User: The target is nicotinic acid mononucleotide adenyltransferase from Flavobacteriales, possibly just one domain: MRKIVLVLMMLFVGLVYSQEDKKVTYEQKGDLVQATYYYDNGQVEQQGFFKQEKLHGEWKYYNEEGKEIAVGSYNLGKKVGKWTFKNDDSTKEVEYLDGKVINVSEVANSGS
The starting minibinder is: MSREERLEKFKEKMKELVKDMDEEDVELAKDIGKEWINPAFMQHFLEEDNPKKLLELFIKDKKKELAQ

Backbone model:
């Protein structure tokens, strides 16, 4: 679809409704768009980038207390590299190659 | 998606994935699910292209740890 829709988006209250359901801001940074999603309490829920309207680069995830609980990367919509997910006493690691899971592991958190 | 909706979808997905597994693997999958109530992981699991393989890899890793 052509980008004529962007002008209409600036005029529509319906797009505000969509953002209100998921409290999100966008910031253009060259050929990337940085997206920040927020919890109702104003803390960041997740933050990362889009390139060409696809998930791209590093994405970080936080709990409602502001602690980082996950981090990983995308290459134009495909998960790549190591993804880490933190619980209170351990970290799960999931490794991706070109969007496909190839390994998982678990390590104890050092000193929490 | 709300926290409750994400949790319910995660539980439903896990039930579906384990229905053809043996009892040992089902018990390990339940333990893995209980330990991983991390909202980012639940969403990640729901978005996974091959969630059965992801779960099987976690079960294999858990069995390897228990055998040591």
């Amino acid at each position: 679809m052509r980008k004529i829709v962007l002008v209409l988006m600036m005029l529509f209250v319906g797009l505000v409704y969509s953002q209100e359901d998921k409290k999100v801001t966008y910031e253009q940074k060259g050929d990337l768009v940085q997206a920040t999603y927020y919890y109702d309490n104003g803390q960041v829920e997740q933050q990362g980038f889009f390139k060409q309207e696809k998930l791209h680069g590093e994405w970080k995830y936080y709990n409602e207390e502001g602690k980082e609980i996950a981090v990983g990367s995308y290459n134009l919509g495909k998960k790549v590299g190591k993804w880490t997910f933190k619980n209170d006493d351990s970290t799960k690691e999931v490794e991706y190659l070109d969007g496909k899971v190839i390994n998982v592991s678990e390590v104890a958190n050092s000193g929490s | 998606m709300s926290r409750e909706e994400r949790l319910e979808k995660f539980k439903e997905k896990m039930k579906e994935l384990v229905k053809d597994m043996d009892e040992e693997d089902v018990e390990l999958a339940k333990d893995i699910g209980k330990e991983w109530i991390n909202p980012a992981f639940m969403q990640h699991f729901l978005e996974e292209d091959n969630p059965k393989k992801l779960l099987e890899l976690f079960i294999k890793d858990k069995k390897k740890e228990l055998a040591q």
How does it sit?

Reply: All structures and binding outcomes here come from computation, not measurement. The helical binder lies across the target's strands. Binder W36, F41 and H44 gather around target F85, while H44 and E48 hydrogen-bond to target Y96. Binder N38, P39 and A40 cover target I69, and L54, L57 and F58, on the fourth helix, meet a patch formed by target V94, V101 and V104.

User: With N to D at position 38 and L to I at position 54, would binding remain the same?

Reply: No, it is predicted to decrease. Binder N38 hydrogen-bonds to the backbone of target I69 and K86. Aspartate lacks its amide donor and instead engages target N87 and K92. Binder I54 shifts from target V94 to V101. Either change could be responsible.

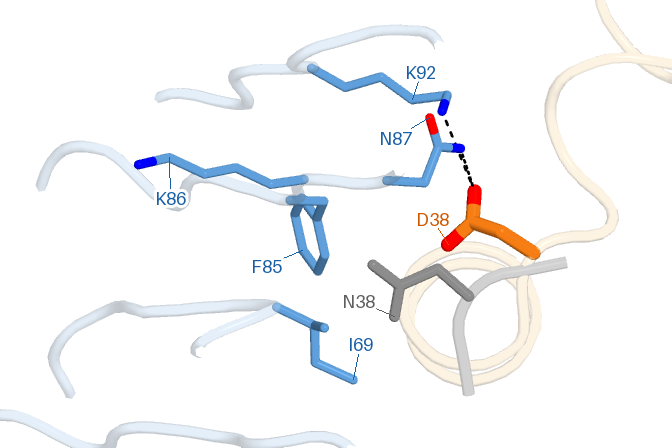
N to D at binder position 38 near target I69, K86, N87 and K92, with the old side chain gray, the new orange and target residues blue. Each close-up shows one of several predicted models, with close polar atoms joined by dashes; the text goes by what most predictions agree on, which may be fewer bonds.

User: Does a mutant with F to Y at position 41, L to M at position 54 and L to V at position 57 gain binding?

Reply: No, it loses heavily in the prediction. The original residues make hydrophobic contacts with target F85, V94, V101 and V104. The mutant cannot be placed reliably, so no new contacts explain the loss.

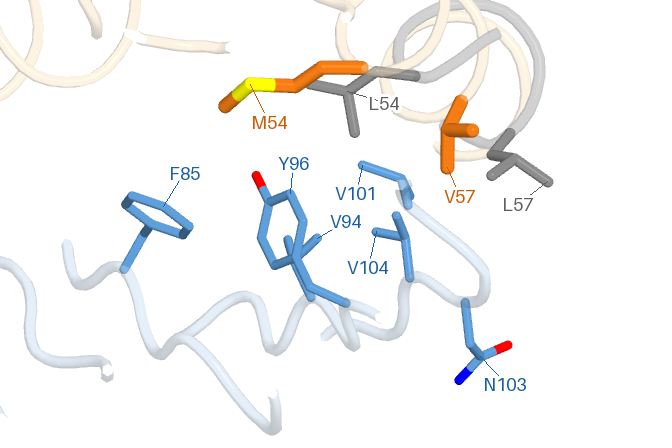
L to M at position 54 and L to V at position 57, near target V94, V101 and V104.

User: Which way do M to Q at position 1 and L to I at position 57 push binding?

Reply: Sharply downward, as modelled, again leaving the placement uncertain. Binder M1 has no stable contact, whereas L57 rests against target V101 and V104. Like valine, isoleucine branches near the backbone and may fit poorly here, though neither is tested alone.

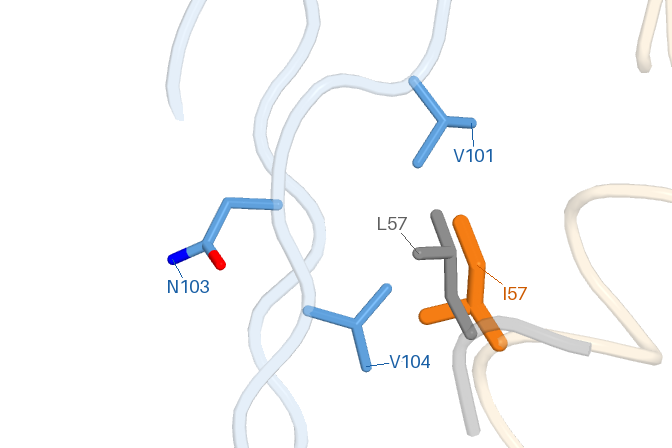
L to I at position 57, near target V101, N103 and V104.

User: After R to L at position 6 and E to D at position 48, how well does it bind?

Reply: Less well, by prediction. Position 6 makes no lasting contact either way. Binder D48 keeps the hydrogen bond to target Y96 but stops packing against it, plausibly because it is one carbon shorter.

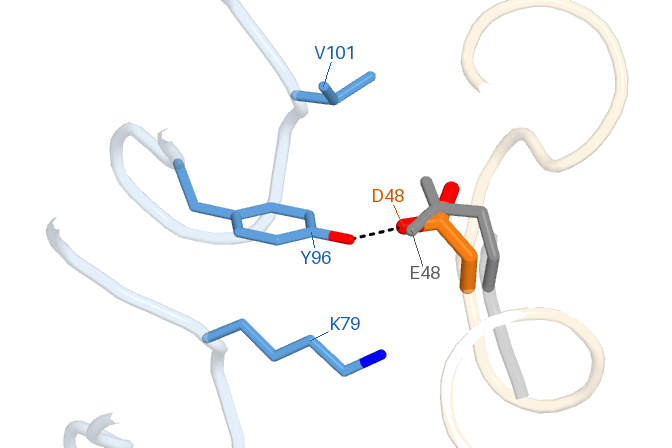
E to D at position 48, near target K79 and Y96.

User: How would A to S at position 40 and F to I at position 41 change the interaction?

Reply: They are expected to weaken it. Binder A40 nestles against target Y61 and I69, whereas the more polar serine meets E45 instead. Binder I41 keeps target F85 and adds I69, but N38 loses its hydrogen bond to that isoleucine's backbone.

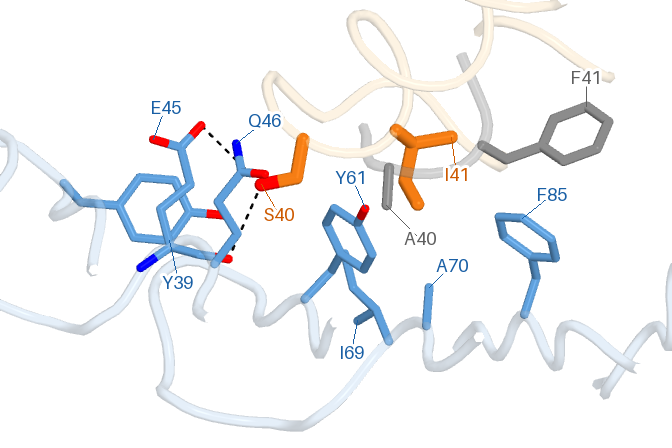
A to S at position 40 and F to I at position 41, near target E45, Y61, I69 and F85.

User: If F to W at position 41 and F to L at position 58 were the only differences, would binding hold steady?

Reply: No, predicted binding increases, and this mutant becomes the incumbent. The larger W41 reaches beyond target F85 to K92 and V94. Binder L58 releases V94 but keeps K92 and V104. One side chain seems to fill space the other vacates.

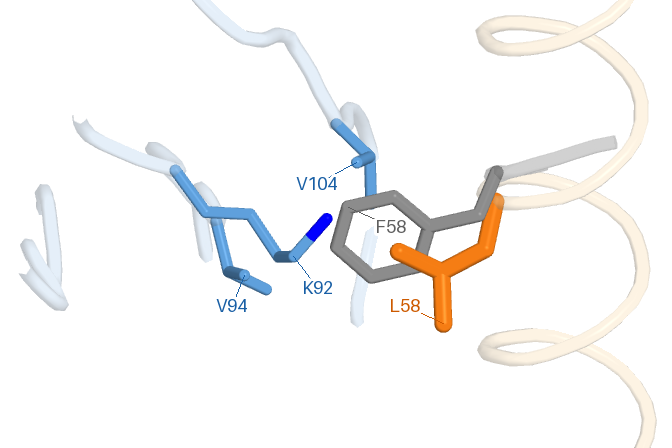
F to L at position 58, near target K92, V94 and V104.

User: Do R to K at position 3, E to Q at position 47 and L to F at position 54 make a gain-of-binding mutant?

Reply: No, computed binding falls. Binder K3 loses the arginine's salt bridge to target E64, and Q47 only grazes target Y74 and K79. Binder F54 adds target V104 to V94 and V101, but neighbouring K53 and L57 lose contacts, perhaps through crowding.

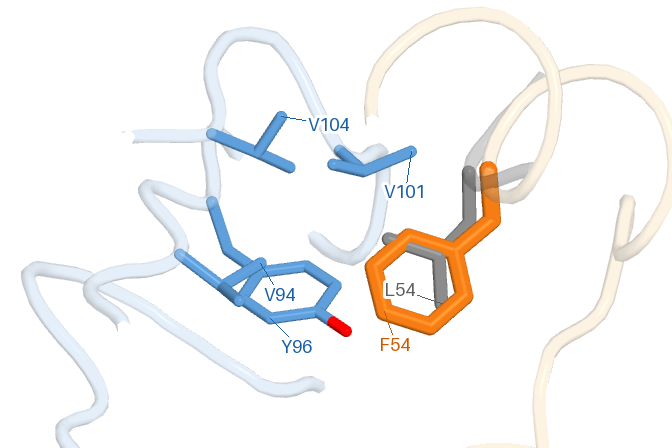
L to F at position 54, near target V94, V101 and V104.

User: In which direction do V to I at position 26, P to E at position 39 and E to Q at position 65 move binding?

Reply: Upward in the prediction, so all three carry forward. Position 26 stays off the interface. Binder E39 gives up the proline's contact with target I69 and just brushes Y39. Neutral Q65 removes a negative charge beside target E106, a plausible benefit that this mutant does not isolate.

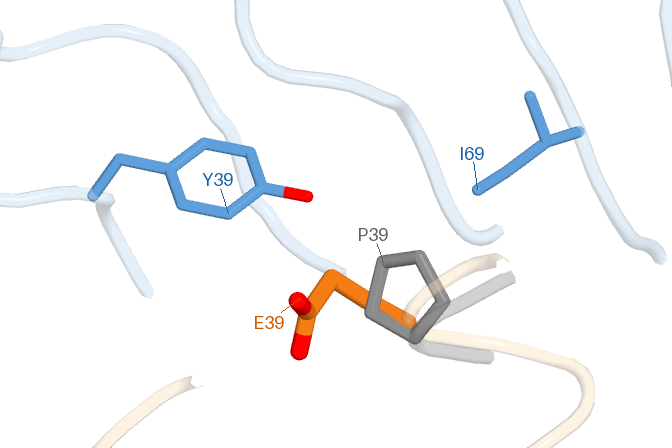
P to E at position 39, near target Y39 and I69.

User: How well does it bind after Q to R at position 43, L to F at position 58 and D to A at position 61?

Reply: Much less well, as modelled. Binder R43 gains a salt bridge to target E45, and F58 regains target V94. However, A61 loses the aspartate's contact with target S105 and its hydrogen bond to the E106 backbone. F58 might also compete with W41 for room.

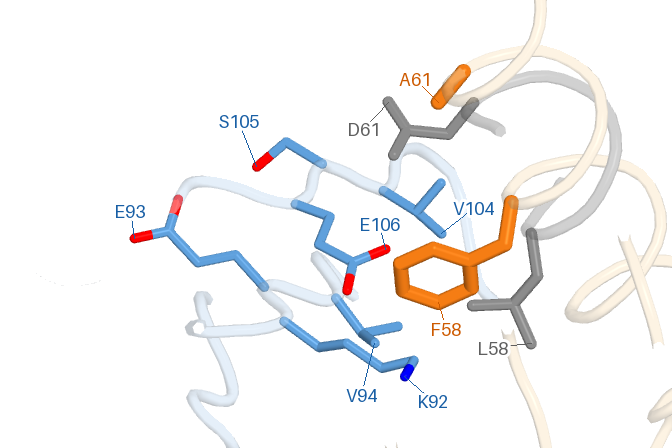
L to F at position 58 and D to A at position 61, near target K92, V94, S105 and E106.

User: What would W to I at position 36 and A to N at position 40 do to the interaction?

Reply: They are predicted to weaken it greatly. The broad ring of binder W36 spans target F85 to N87, S90 to K92, and E106, and isoleucine holds none of these. Binder N40 loses target Y61 and scarcely reaches I69. The binder shifts, suggesting a lost anchor.

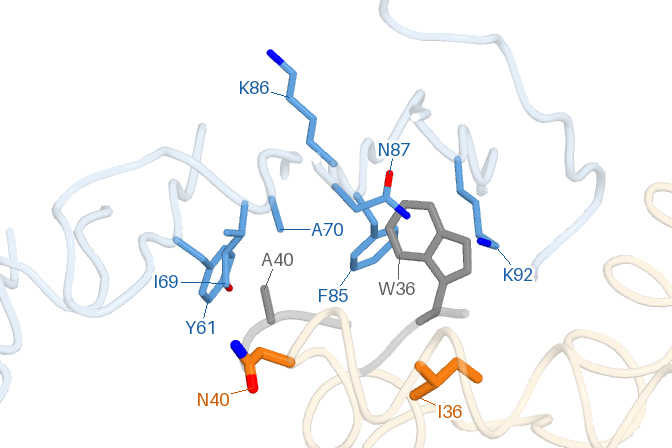
W to I at position 36 and A to N at position 40, near target Y61, I69, F85 and K92.

User: Would binding stay the same with R to Y at position 3 and E to W at position 47?

Reply: No, it is expected to decrease. Uncharged Y3 loses the salt bridge to target E64. Binder E47 only skims target Y74 and K79, and tryptophan merely skims K79, so its bulk adds little.

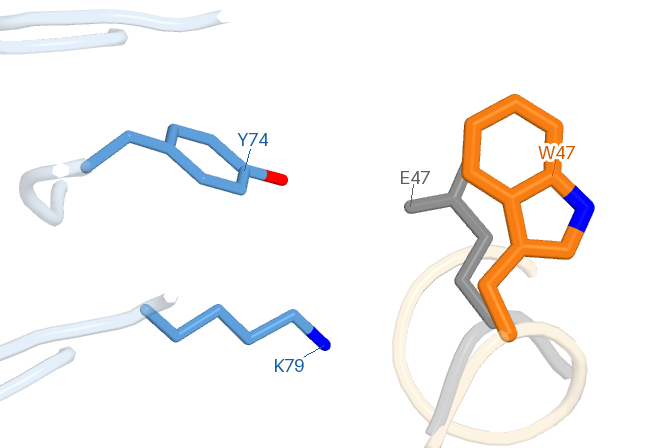
E to W at position 47, near target Y74 and K79.

User: Should W to F at position 41 with L to F at position 58 count as a gain of binding?

Reply: Yes, a predicted gain, making this the incumbent. Binder F41 only lightly meets target F85, while F58 takes over V94. Binder E47 now hydrogen-bonds to target Y74, and binder E48 and D61 form salt bridges with target K79 and K92 respectively. This restores the starting pair, so the preferred pairing apparently depends on the substitutions at 26, 39 and 65.

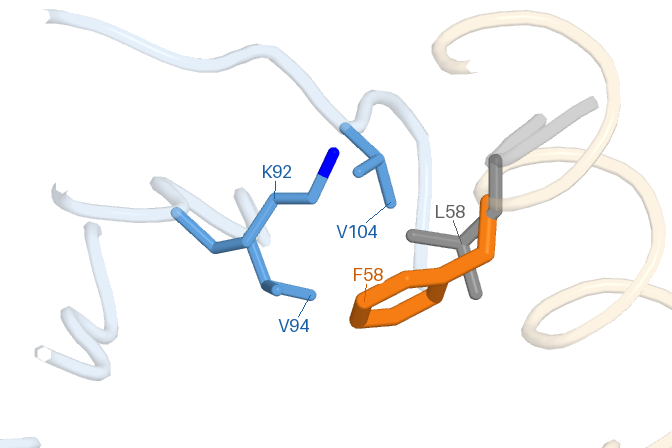
L to F at position 58, near target K92, V94 and V104.

User: Where do L to K at position 7, K to R at position 30 and E to D at position 48 push binding?

Reply: Downward, in the model. Positions 7 and 30 stay clear of the target. Binder D48 retains target K79 and Y96, but E47 loses its hydrogen bond to target Y74, which may contribute.

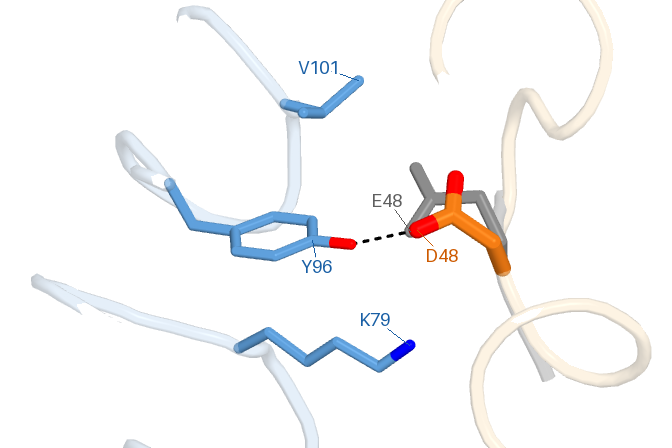
E to D at position 48, near target K79 and Y96.

User: After E to D at position 48 and K to Q at position 53, how does it bind?

Reply: Far less well, by prediction. Binder D48 keeps its polar bonds but stops packing against target Y96, while Q53 still meets target V101. Binder L57 loses target I102 and N103, and D61 loses its salt bridge to target K92, suggesting a looser fourth helix.

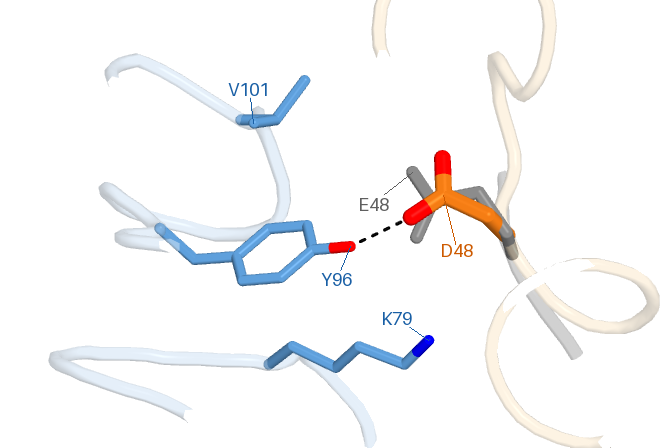
E to D at position 48, near target K79, Y96 and V101.

User: How would V to A at position 18 and E to D at position 48 affect the interaction?

Reply: They are predicted to weaken it. Position 18 stays away from the target and binder D48 keeps the glutamate's contacts, so the contacts offer no explanation.

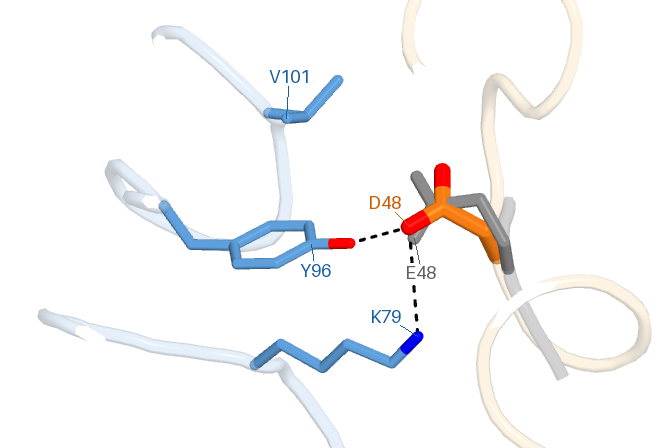
E to D at position 48, beside target K79 and Y96.

User: With K to F at position 11 and V to A at position 18, would binding be unchanged?

Reply: No, computed binding drops sharply. Neither position steadily contacts the target, before or after. Both lie in the binder's first helix, so a disturbed fold is possible, but that is conjecture.

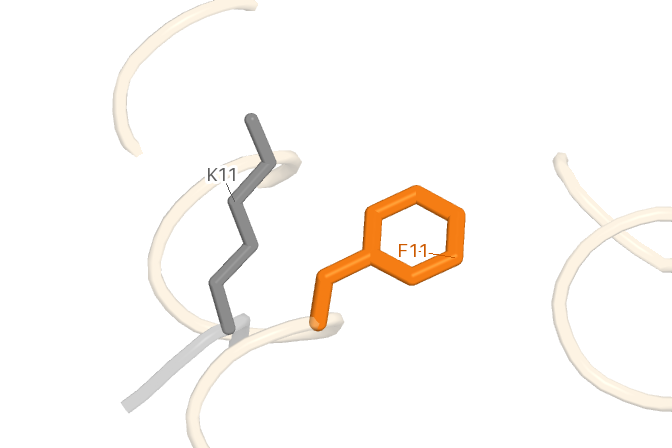
K to F at position 11, with no target residue close enough to draw.

User: Which design comes out best?

Reply: The incumbent, which has a confidently modelled interface and is predicted to bind far better than the start. It carries V to I at position 26, P to E at position 39 and E to Q at position 65, where the glutamine now hydrogen-bonds to target E106.
Its sequence is: MSREERLEKFKEKMKELVKDMDEEDIELAKDIGKEWINEAFMQHFLEEDNPKKLLELFIKDKKKQLAQ

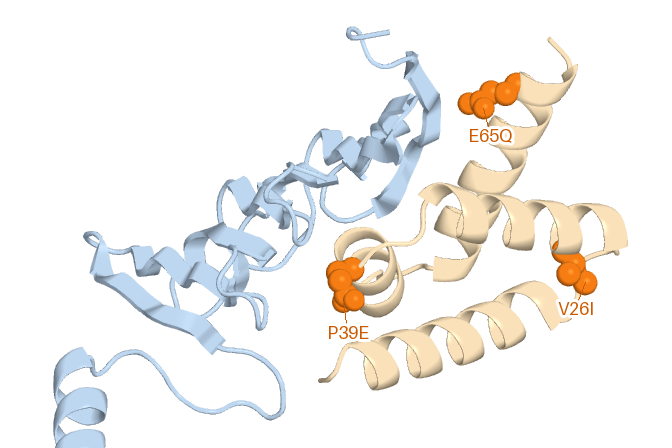
The final complex, with the target pale blue, the binder pale orange and side chains differing from the start as orange spheres.

User: What does this target want from a binder?

Reply: The predictions favor a hydrophobic centre: a broad ring at binder position 36 against target F85 and K92, a small nonpolar residue at 40 against Y61 and I69, and leucines at 54 and 57 beside V101. Positions 41 and 58 seem to share space, with two phenylalanines preferred in the final setting.

Around that centre, they favor binder H44 and E48 at target K79 and Y96, R3 at target E64, E47 at target Y74, D61 at target K92, and neutral Q65 beside target E106.

They discourage shrinking W36, polar residues at 40, isoleucine or valine at 57, aspartate at 38 or 48, and assuming that positions away from the interface are free to change. Every substitution is tested alongside others, so these single-position preferences remain inferences.